User: The target is a NIPSNAP domain-containing protein from Bacilli: MEVRLTKYRIKEGKSKRVDEWMDMLNENMDKVLIILKNENLYVETMFREKSSDGEFLYWYAIKGREVEVELTEEETNNKNEIIKKHMEFWEECIVPEEQPVINTEVVMIPKNIQEKMN

The starting nanobody, numbered sequentially, is: QVQLQESGGGLVQAGGSLRLSCAASGRTSSINAMGWFRQAPGTEREFVAAIIILLDRTYYADSVKGRFTISIDKAKNTVYLQMNSLKPEDTAVYYCAAERFWLGLGRPDYWGQGTQVTVSS

Predicted structure:
Amino acid sequence: MEVRLTKYRIKEGKSKRVDEWMDMLNENMDKVLIILKNENLYVETMFREKSSDGEFLYWYAIKGREVEVELTEEETNNKNEIIKKHMEFWEECIVPEEQPVINTEVVMIPKNIQEKMN
Amino acid sequence: QVQLQESGGGLVQAGGSLRLSCAASGRTSSINAMGWFRQAPGTEREFVAAIIILLDRTYYADSVKGRFTISIDKAKNTVYLQMNSLKPEDTAVYYCAAERFWLGLGRPDYWGQGTQVTVSS
Repeated sequence: MEVRLTKYRIKEGKSKRVDEWMDMLNENMDKVLIILKNENLYVETMFREKSSDGEFLYWYAIKGREVEVELTEEETNNKNEIIKKHMEFWEECIVPEEQPVINTEVVMIPKNIQEKMN
Repeated sequence: QVQLQESGGGLVQAGGSLRLSCAASGRTSSINAMGWFRQAPGTEREFVAAIIILLDRTYYADSVKGRFTISIDKAKNTVYLQMNSLKPEDTAVYYCAAERFWLGLGRPDYWGQGTQVTVSS
């Protein structure tokens, strides 16, 4: 199980496009969940911060071991559609720069919840 | 369970060219991006070039723009790095990398063993 947090800088003037990006993910949650199933992701959460240093997107994830998942042709098409849109927003909205390493210090998950994670 | 195999490294004179190949095998169906990193002795590993497979979009480090070209043969799951106008500072071990986690761009999940490129003056 891997828990990570990654910080990304949003390009100046793209705040509204990031709103549309988040709307796209929320409006397509059924397809997004196919991606999580395929990658054995338990949790993904995105946070946005605006400060004097800029505007940032933080990406928090809890990922299990790589597992083999069988998807139907329809599921494969649906996940690929969302991945393409997501990457187009990423390219438009995110500054392509080396990201700082954010160290994971401690992961606290109650045992009854952790047992549902592989 | 993705294996990456680099080839094409070697010794070349400054101003020359080399073409690196990286073949991906195993469970490649969710590889989202492939690319190249390099590391010279006493330095940190640095990004060189990448391609996002579904978008057929390429990215380059500033130090190699205009000299290096990344491309992909999707049928063979093989990415290429054409390196032209090579300089002694391009001397490094070149690593192929692949990324499966679509929301974690820039953090490769798989690495090759590396291939040495040496550019002599």

Model: All structures and binding effects here are computed estimates that would need testing in the laboratory.

User: In the binder's CDR3, W102 rests against target L25, I35 and H86, while L103 grazes Y8, E44 and W59. Does W102G with L103W improve binding over the starting design?

Model: No, predicted binding is on a par, so the starting design stays. G102 has no steady contact, but W103 meets target I35, E44, W59 and H86 and hydrogen-bonds to E44. One tryptophan seems to replace the other.

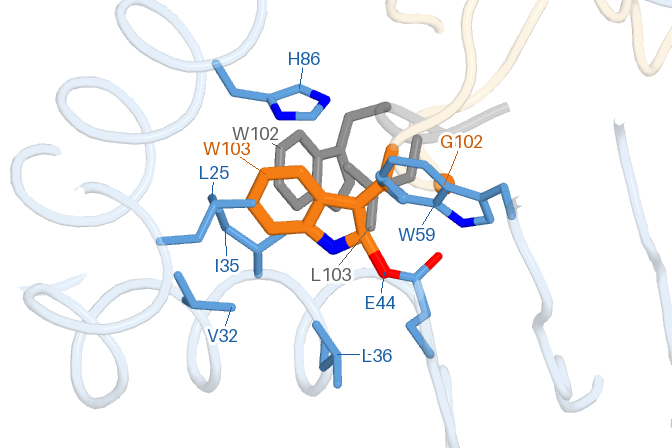
L103W and W102G near target I35, E44, W59 and H86, with old side chains gray, new ones orange and target residues blue. The close-ups each come from a single predicted structure, whose polar contacts are dashed; only those that persist from model to model count as bonds in the text.

User: Binder G104 only brushes target Y8. How does G104R rank against the starting design?

Model: About level in the predictions, and it is not kept. The arginine sits near the like charge of target R4 and finds no favourable partner.

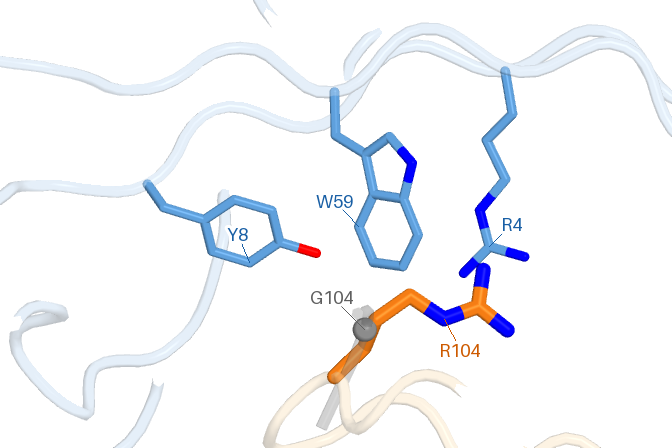
G104R near target R4, Y8 and W59, with the old binder overlaid on the new pose.

User: Binder N32 in CDR1 touches target M87, and L105 in CDR3 touches W90. Is complex formation favoured by N32I with L105P?

Model: Favoured, in the model, making this the best design so far. I32 keeps the target M87 contact, and P105 reaches both M87 and W90. Nonpolar side chains plausibly suit this greasy patch, though neither mutation is tested alone.

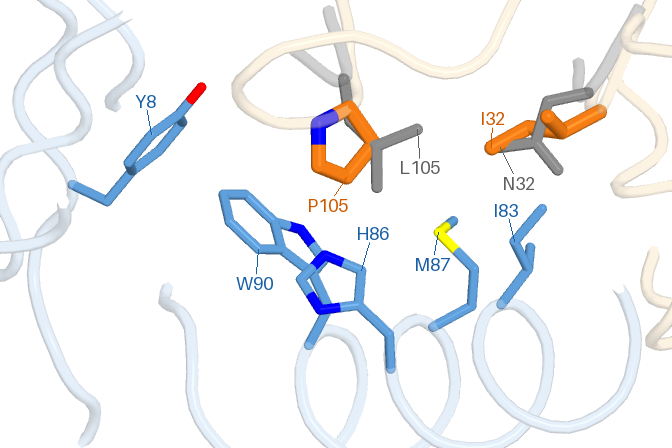
L105P and N32I beside target M87 and W90.

User: Binder R27 hydrogen-bonds to target V67's backbone, L54 touches N80 and I83, R57 pairs with E91, and R107 lies against R4. Does combining R27Y, L54T, R57G and R107T favour binding?

Model: It is predicted to disfavour it strongly, and the variant is dropped. No reliable complex emerges. Several contacts are put at risk together, so no single mutation can be blamed.

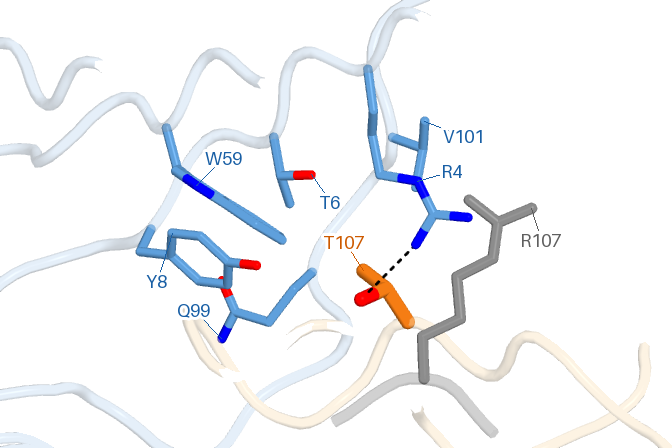
R107T near target R4, T6 and Y8.

User: In CDR1, binder S29 skims target K79, and S30 skims N38 and E39. Does S29E with S30T improve on the best design so far?

Model: No, computed binding is much the same, and neither is kept. Both new residues remain at the fringe of the same target partners.

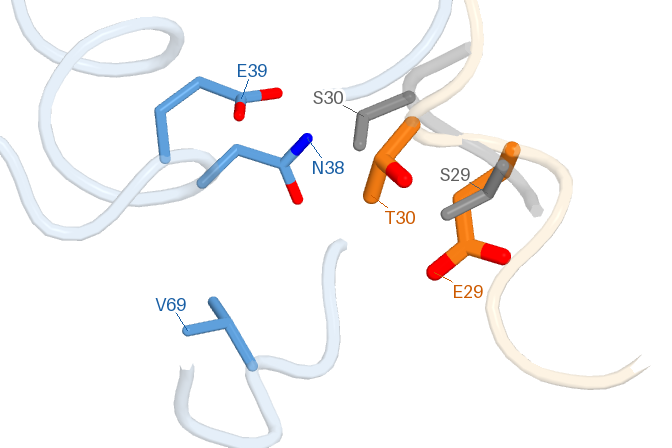
S30T and S29E near target N38 and E39.

User: With binder S29 still barely reaching target K79, how does S29D alone rank?

Model: Above the best design so far in the predictions, so it carries forward. D29 and the neighbouring S30 both gain hydrogen bonds to target N38. Aspartate's short reach may place its carboxylate better than glutamate's, although that variant also changed position 30.

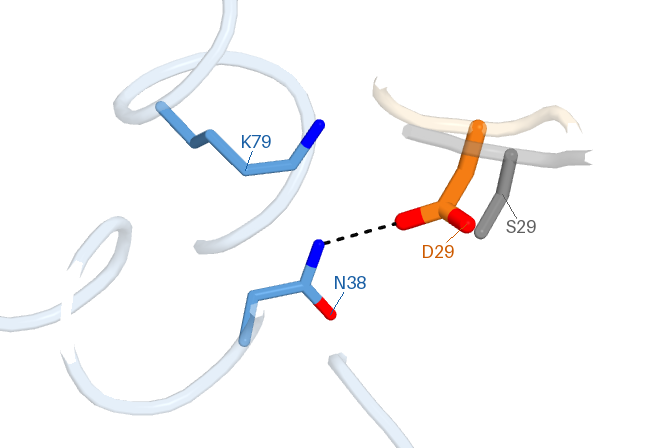
S29D beside target N38 and K79.

User: Binder D29 now bonds to target N38, L55 covers K84, M87 and E88, L103 touches R4 and W59, and R107 adjoins R4. Is complex formation favoured by D29Y, L55A, L103N and R107E?

Model: Heavily disfavoured, by prediction, with no credible pose, so all are discarded. Losing the aspartate and two leucines may outweigh any attraction between E107 and target R4.

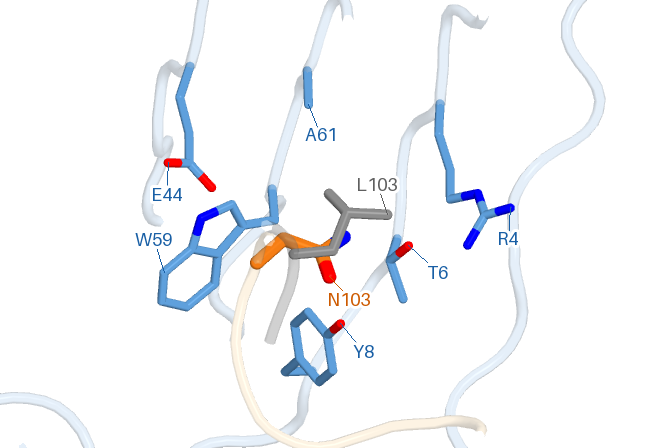
L103N near target R4, E44 and W59.

User: Binder L55 lies across target K84, M87 and E88, and D109 forms a salt bridge with R4. Does L55Q with D109T favour binding?

Model: The model says it disfavours it, so the pair is dropped. Q55 only grazes target E88 and E91, T109 has no stable partner, and binder I52 leaves M87. Lost packing and the lost charge pair could both contribute.

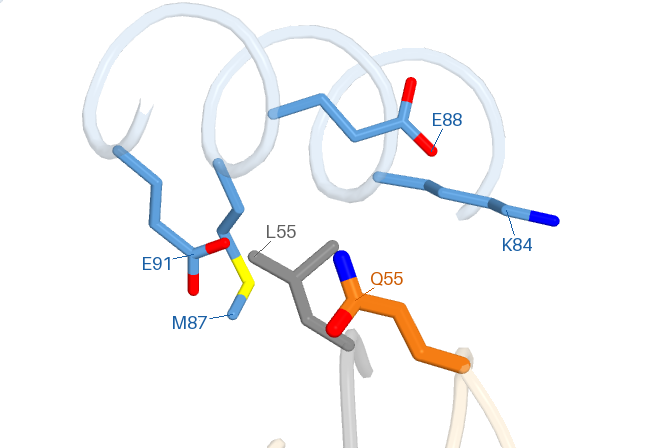
L55Q near target K84, M87, E88 and E91.

User: In CDR2, binder L54 touches target I83 and K84, and R57 makes a salt bridge with E91. Does L54F with R57S improve binding?

Model: Yes, predicted binding improves, and this becomes the best design so far. F54 spans target N80, I83 and K84, while S57 hydrogen-bonds to E91. The ring probably covers more of the helix, and the salt bridge appears dispensable in this pairing.

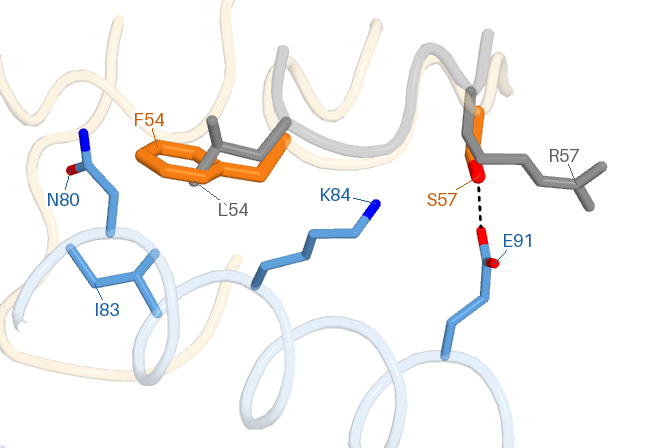
L54F and R57S beside target N80, I83, K84 and E91.

User: Binder F101 contacts target I35, I83, H86 and M87, and W102 contacts E2, R4, L41, A61 and K63. Binder L103 touches R4 and W59, and R107 adjoins R4. How does the variant with F101V, W102G, L103K and R107Y rank?

Model: Above the best design so far, as computed, and all four are kept. Binder V101 meets target I35, E39 and I83, while G102 makes little contact. K103 takes over much of the tryptophan's surface, adding a salt bridge to target E2 and a backbone hydrogen bond to E44. Y107 lies on target R4 and V101. Removing one positive charge near R4 may help, although K103 brings another, and the credit cannot be divided.

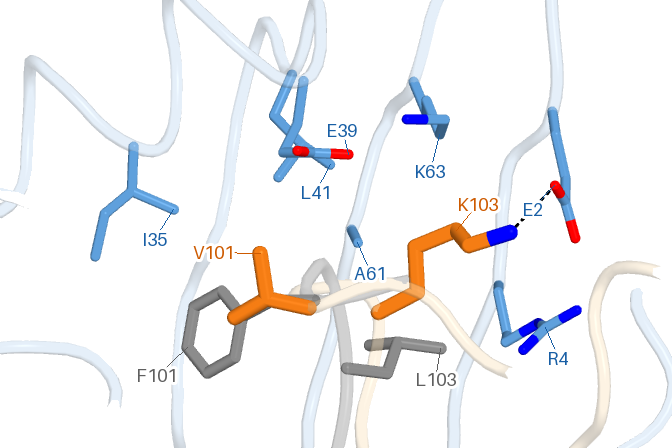
L103K and F101V near target E2, R4, I35, E39, A61 and K63.

User: Binder R100 pairs with target E39 near K63. P105 touches W59, M87 and W90, with a backbone bond to Y8. Is complex formation favoured by R100K with P105M?

Model: Disfavoured in the model, so neither stays. K100 pairs with target E39 and E66, and M105 keeps proline's partners. However, binder K103 loses its hold on E44 and A61, suggesting that the loop shifts, perhaps for want of proline's rigidity.

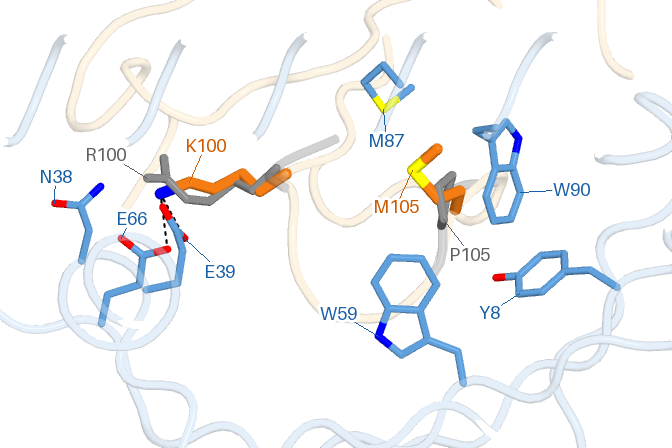
P105M and R100K near target Y8, E39, W59, E66, M87 and W90.

User: Binder R27 contacts target N38 and E68, Y59 bonds to E91, R100 pairs with E39, and G104's backbone bonds to Y8. Does combining R27P, Y59I, R100Y and G104P favour binding?

Model: It sharply disfavours predicted binding, leaving no dependable pose, and is dropped. Several polar links are probably lost, and proline has no backbone NH to donate.

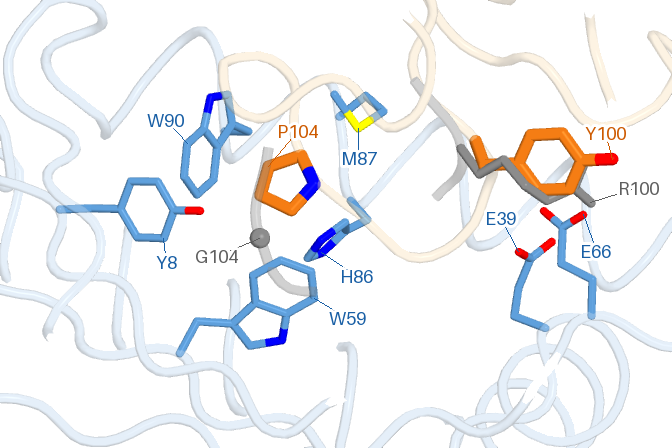
R100Y and G104P near target Y8, E39 and W59.

User: Binder R27 bonds to target N38 and Y110 to E66, while G102 brushes L41 and E44, and G106 brushes P100. Do R27Y, G102K, G106M and Y110K together improve binding?

Model: No, modelled binding declines steeply, and none is kept. Without a trustworthy pose the cause is uncertain, but replacing two glycines could crowd or reshape CDR3.

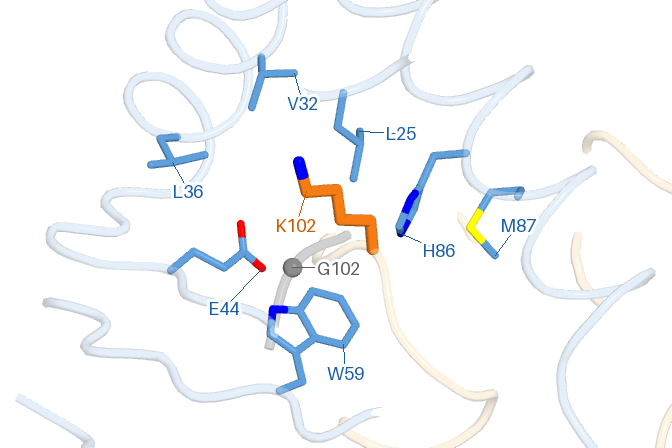
G102K near target L36, E44, W59 and H86.

User: Binder I52 rests on target M87, and G104's backbone bonds to Y8. How does I52M with G104N rank?

Model: Below the best design so far, by prediction, so it is set aside. M52 hardly reaches target M87, and N104 trades the Y8 bond for contact with R4. Binder K103 also loses its E44 bond, so both loops may fit less well.

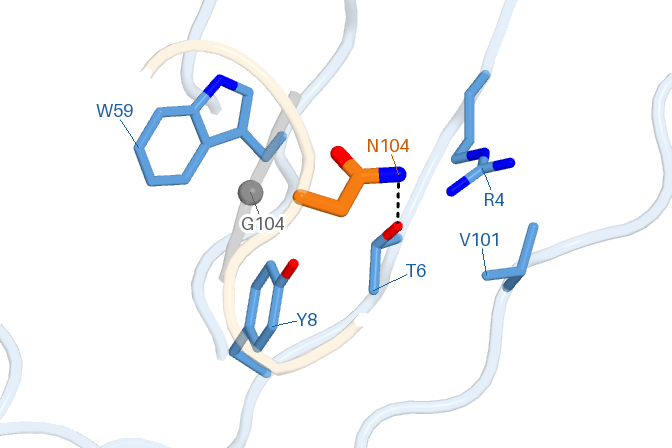
G104N near target R4, T6 and Y8.

User: Binder D29 holds target N38 and K79, I32 touches M87, K103 bonds to E2 and E44, and Y107 covers target R4 and V101. Is complex formation favoured by D29S, I32L, K103L and Y107E?

Model: Disfavoured, as computed, and the variant is dropped. L32 still touches target M87, but S29 has no steady partner, L103 loses E2 and E44, and E107 touches only target V101. The missing polar links are a likely cause.

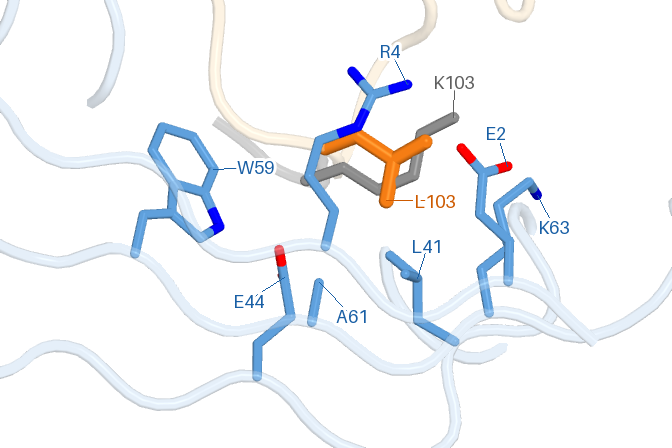
K103L near target E2, R4, E44 and K63.

User: Binder G104 bonds to target Y8 through its backbone. Does G104T alone favour binding?

Model: It disfavours it in the model, so glycine stays. T104 bonds to target T6 and touches Y8, but the backbone bond goes, as do binder K103's contacts with E44 and A61. The remodelled loop seems to need glycine's small size or flexibility, although the starting loop tolerated arginine.

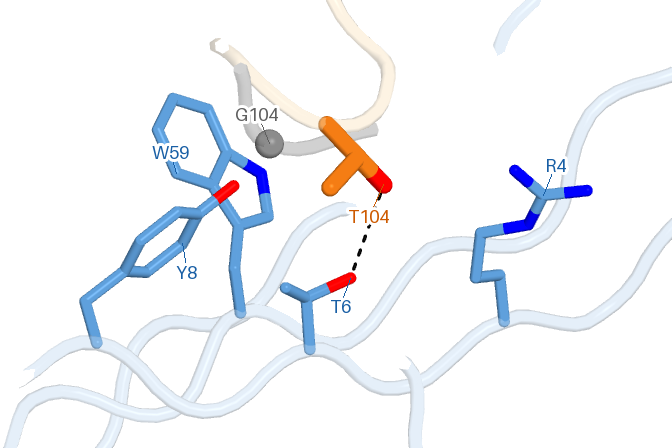
G104T near target T6, Y8 and W59.

User: Binder S30 bonds to target N38, E39 and K79, Y59 to E91, and R100 to E39, while P105 sits against W59, M87 and W90. Do S30I, Y59V, R100N and P105Y improve binding?

Model: No, predicted binding falls far, no convincing complex forms, and all are discarded. Removing two hydroxyls and a charge while enlarging position 105 may disrupt all three loops.

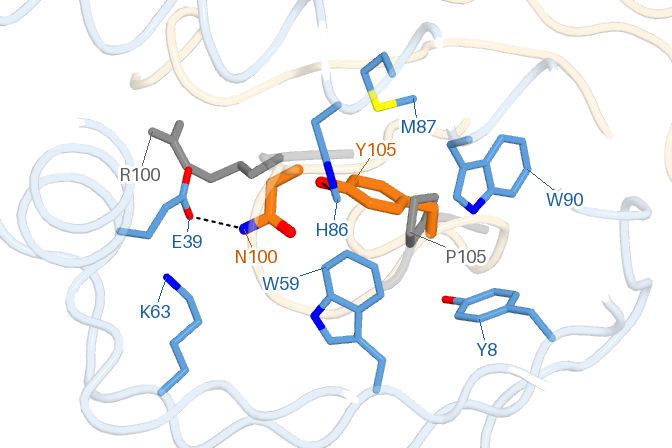
P105Y and R100N near target E39, W59, M87 and W90.

User: Binder F54 covers target N80, I83 and K84, and G106 just reaches P100. How does F54Y with G106E rank?

Model: Below the best design so far in the predictions, so it is not kept. Y54 adds a hydrogen bond to target N80, and E106 touches P96 and E97. Yet binder K103 and G104 lose their backbone bonds, which hints at a disturbed CDR3.

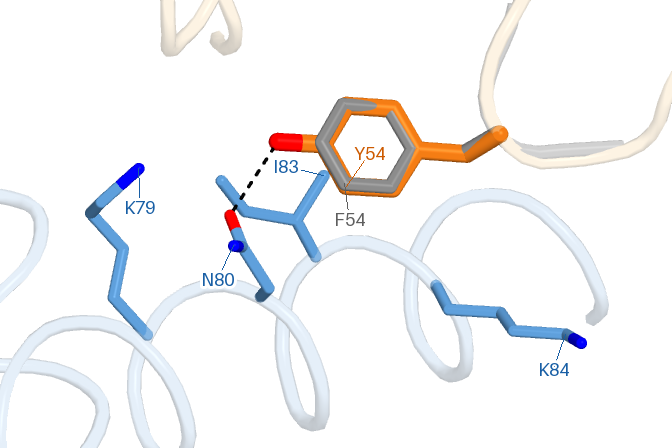
F54Y beside target N80, I83 and K84.

User: Binder S30 bonds to target N38, E39 and K79, L55 touches M87, E88 and E91, Y59 bonds to E91, and G104 to Y8. Is complex formation favoured by S30H, L55F, Y59P and G104D?

Model: Strongly disfavoured, by prediction, so none stays. No reliable pose is available to explain it, though G104D alters a position already shown to be sensitive.

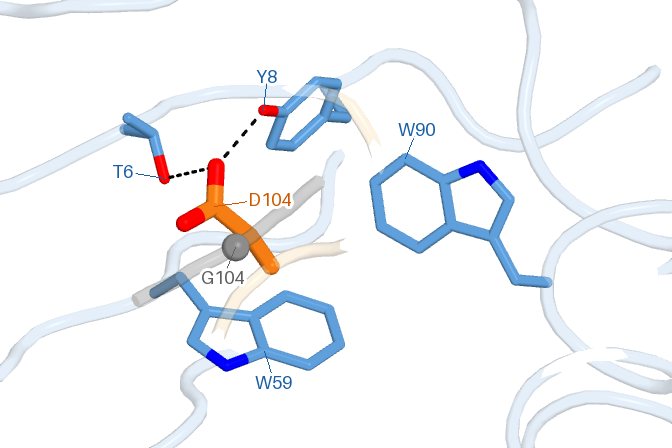
G104D near target T6, Y8 and W59.

User: Which design comes out best overall?

Model: The one carrying S29D, N32I, L54F, R57S, F101V, W102G, L103K, L105P and R107Y, which has a confidently modelled interface and far better predicted binding than the start: QVQLQESGGGLVQAGGSLRLSCAASGRTDSIIAMGWFRQAPGTEREFVAAIIIFLDSTYYADSVKGRFTISIDKAKNTVYLQMNSLKPEDTAVYYCAAERVGKGPGYPDYWGQGTQVTVSS

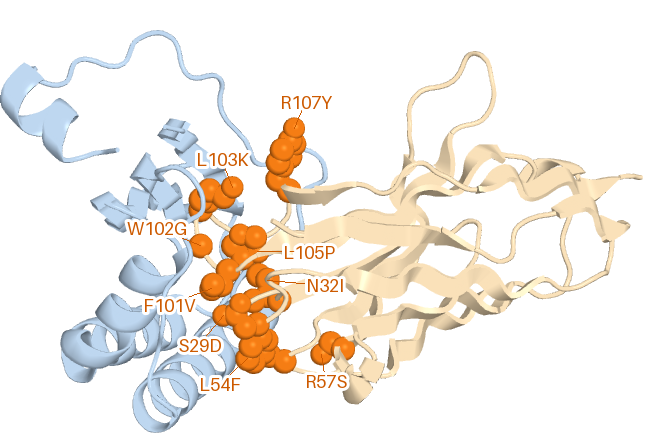
The final complex, with the target pale blue, the binder pale orange and changed side chains as orange spheres.

User: What does this target want from a binder?

Model: The predictions favour nonpolar side chains at binder positions 32, 52, 54, 55 and 105, covering target I83, M87 and W90, with an aromatic ring at 54 and proline at 105. Around that patch they favour hydrogen bonds and charge pairs: binder D29 and S30 with target N38 and K79, S57 and Y59 with E91, R100 with E39, and K103 with E2. A small nonpolar residue at 101, glycine at 102 and tyrosine at 107 complete the preferred CDR3. Most of these preferences come from combined mutations, and only S29D is an isolated gain.

They argue against replacing G104 in this loop, or stripping several polar contacts at once. Variants that break the backbone bonds from binder 103 and 104 to target E44 and Y8 rank lower, even when they add contacts elsewhere.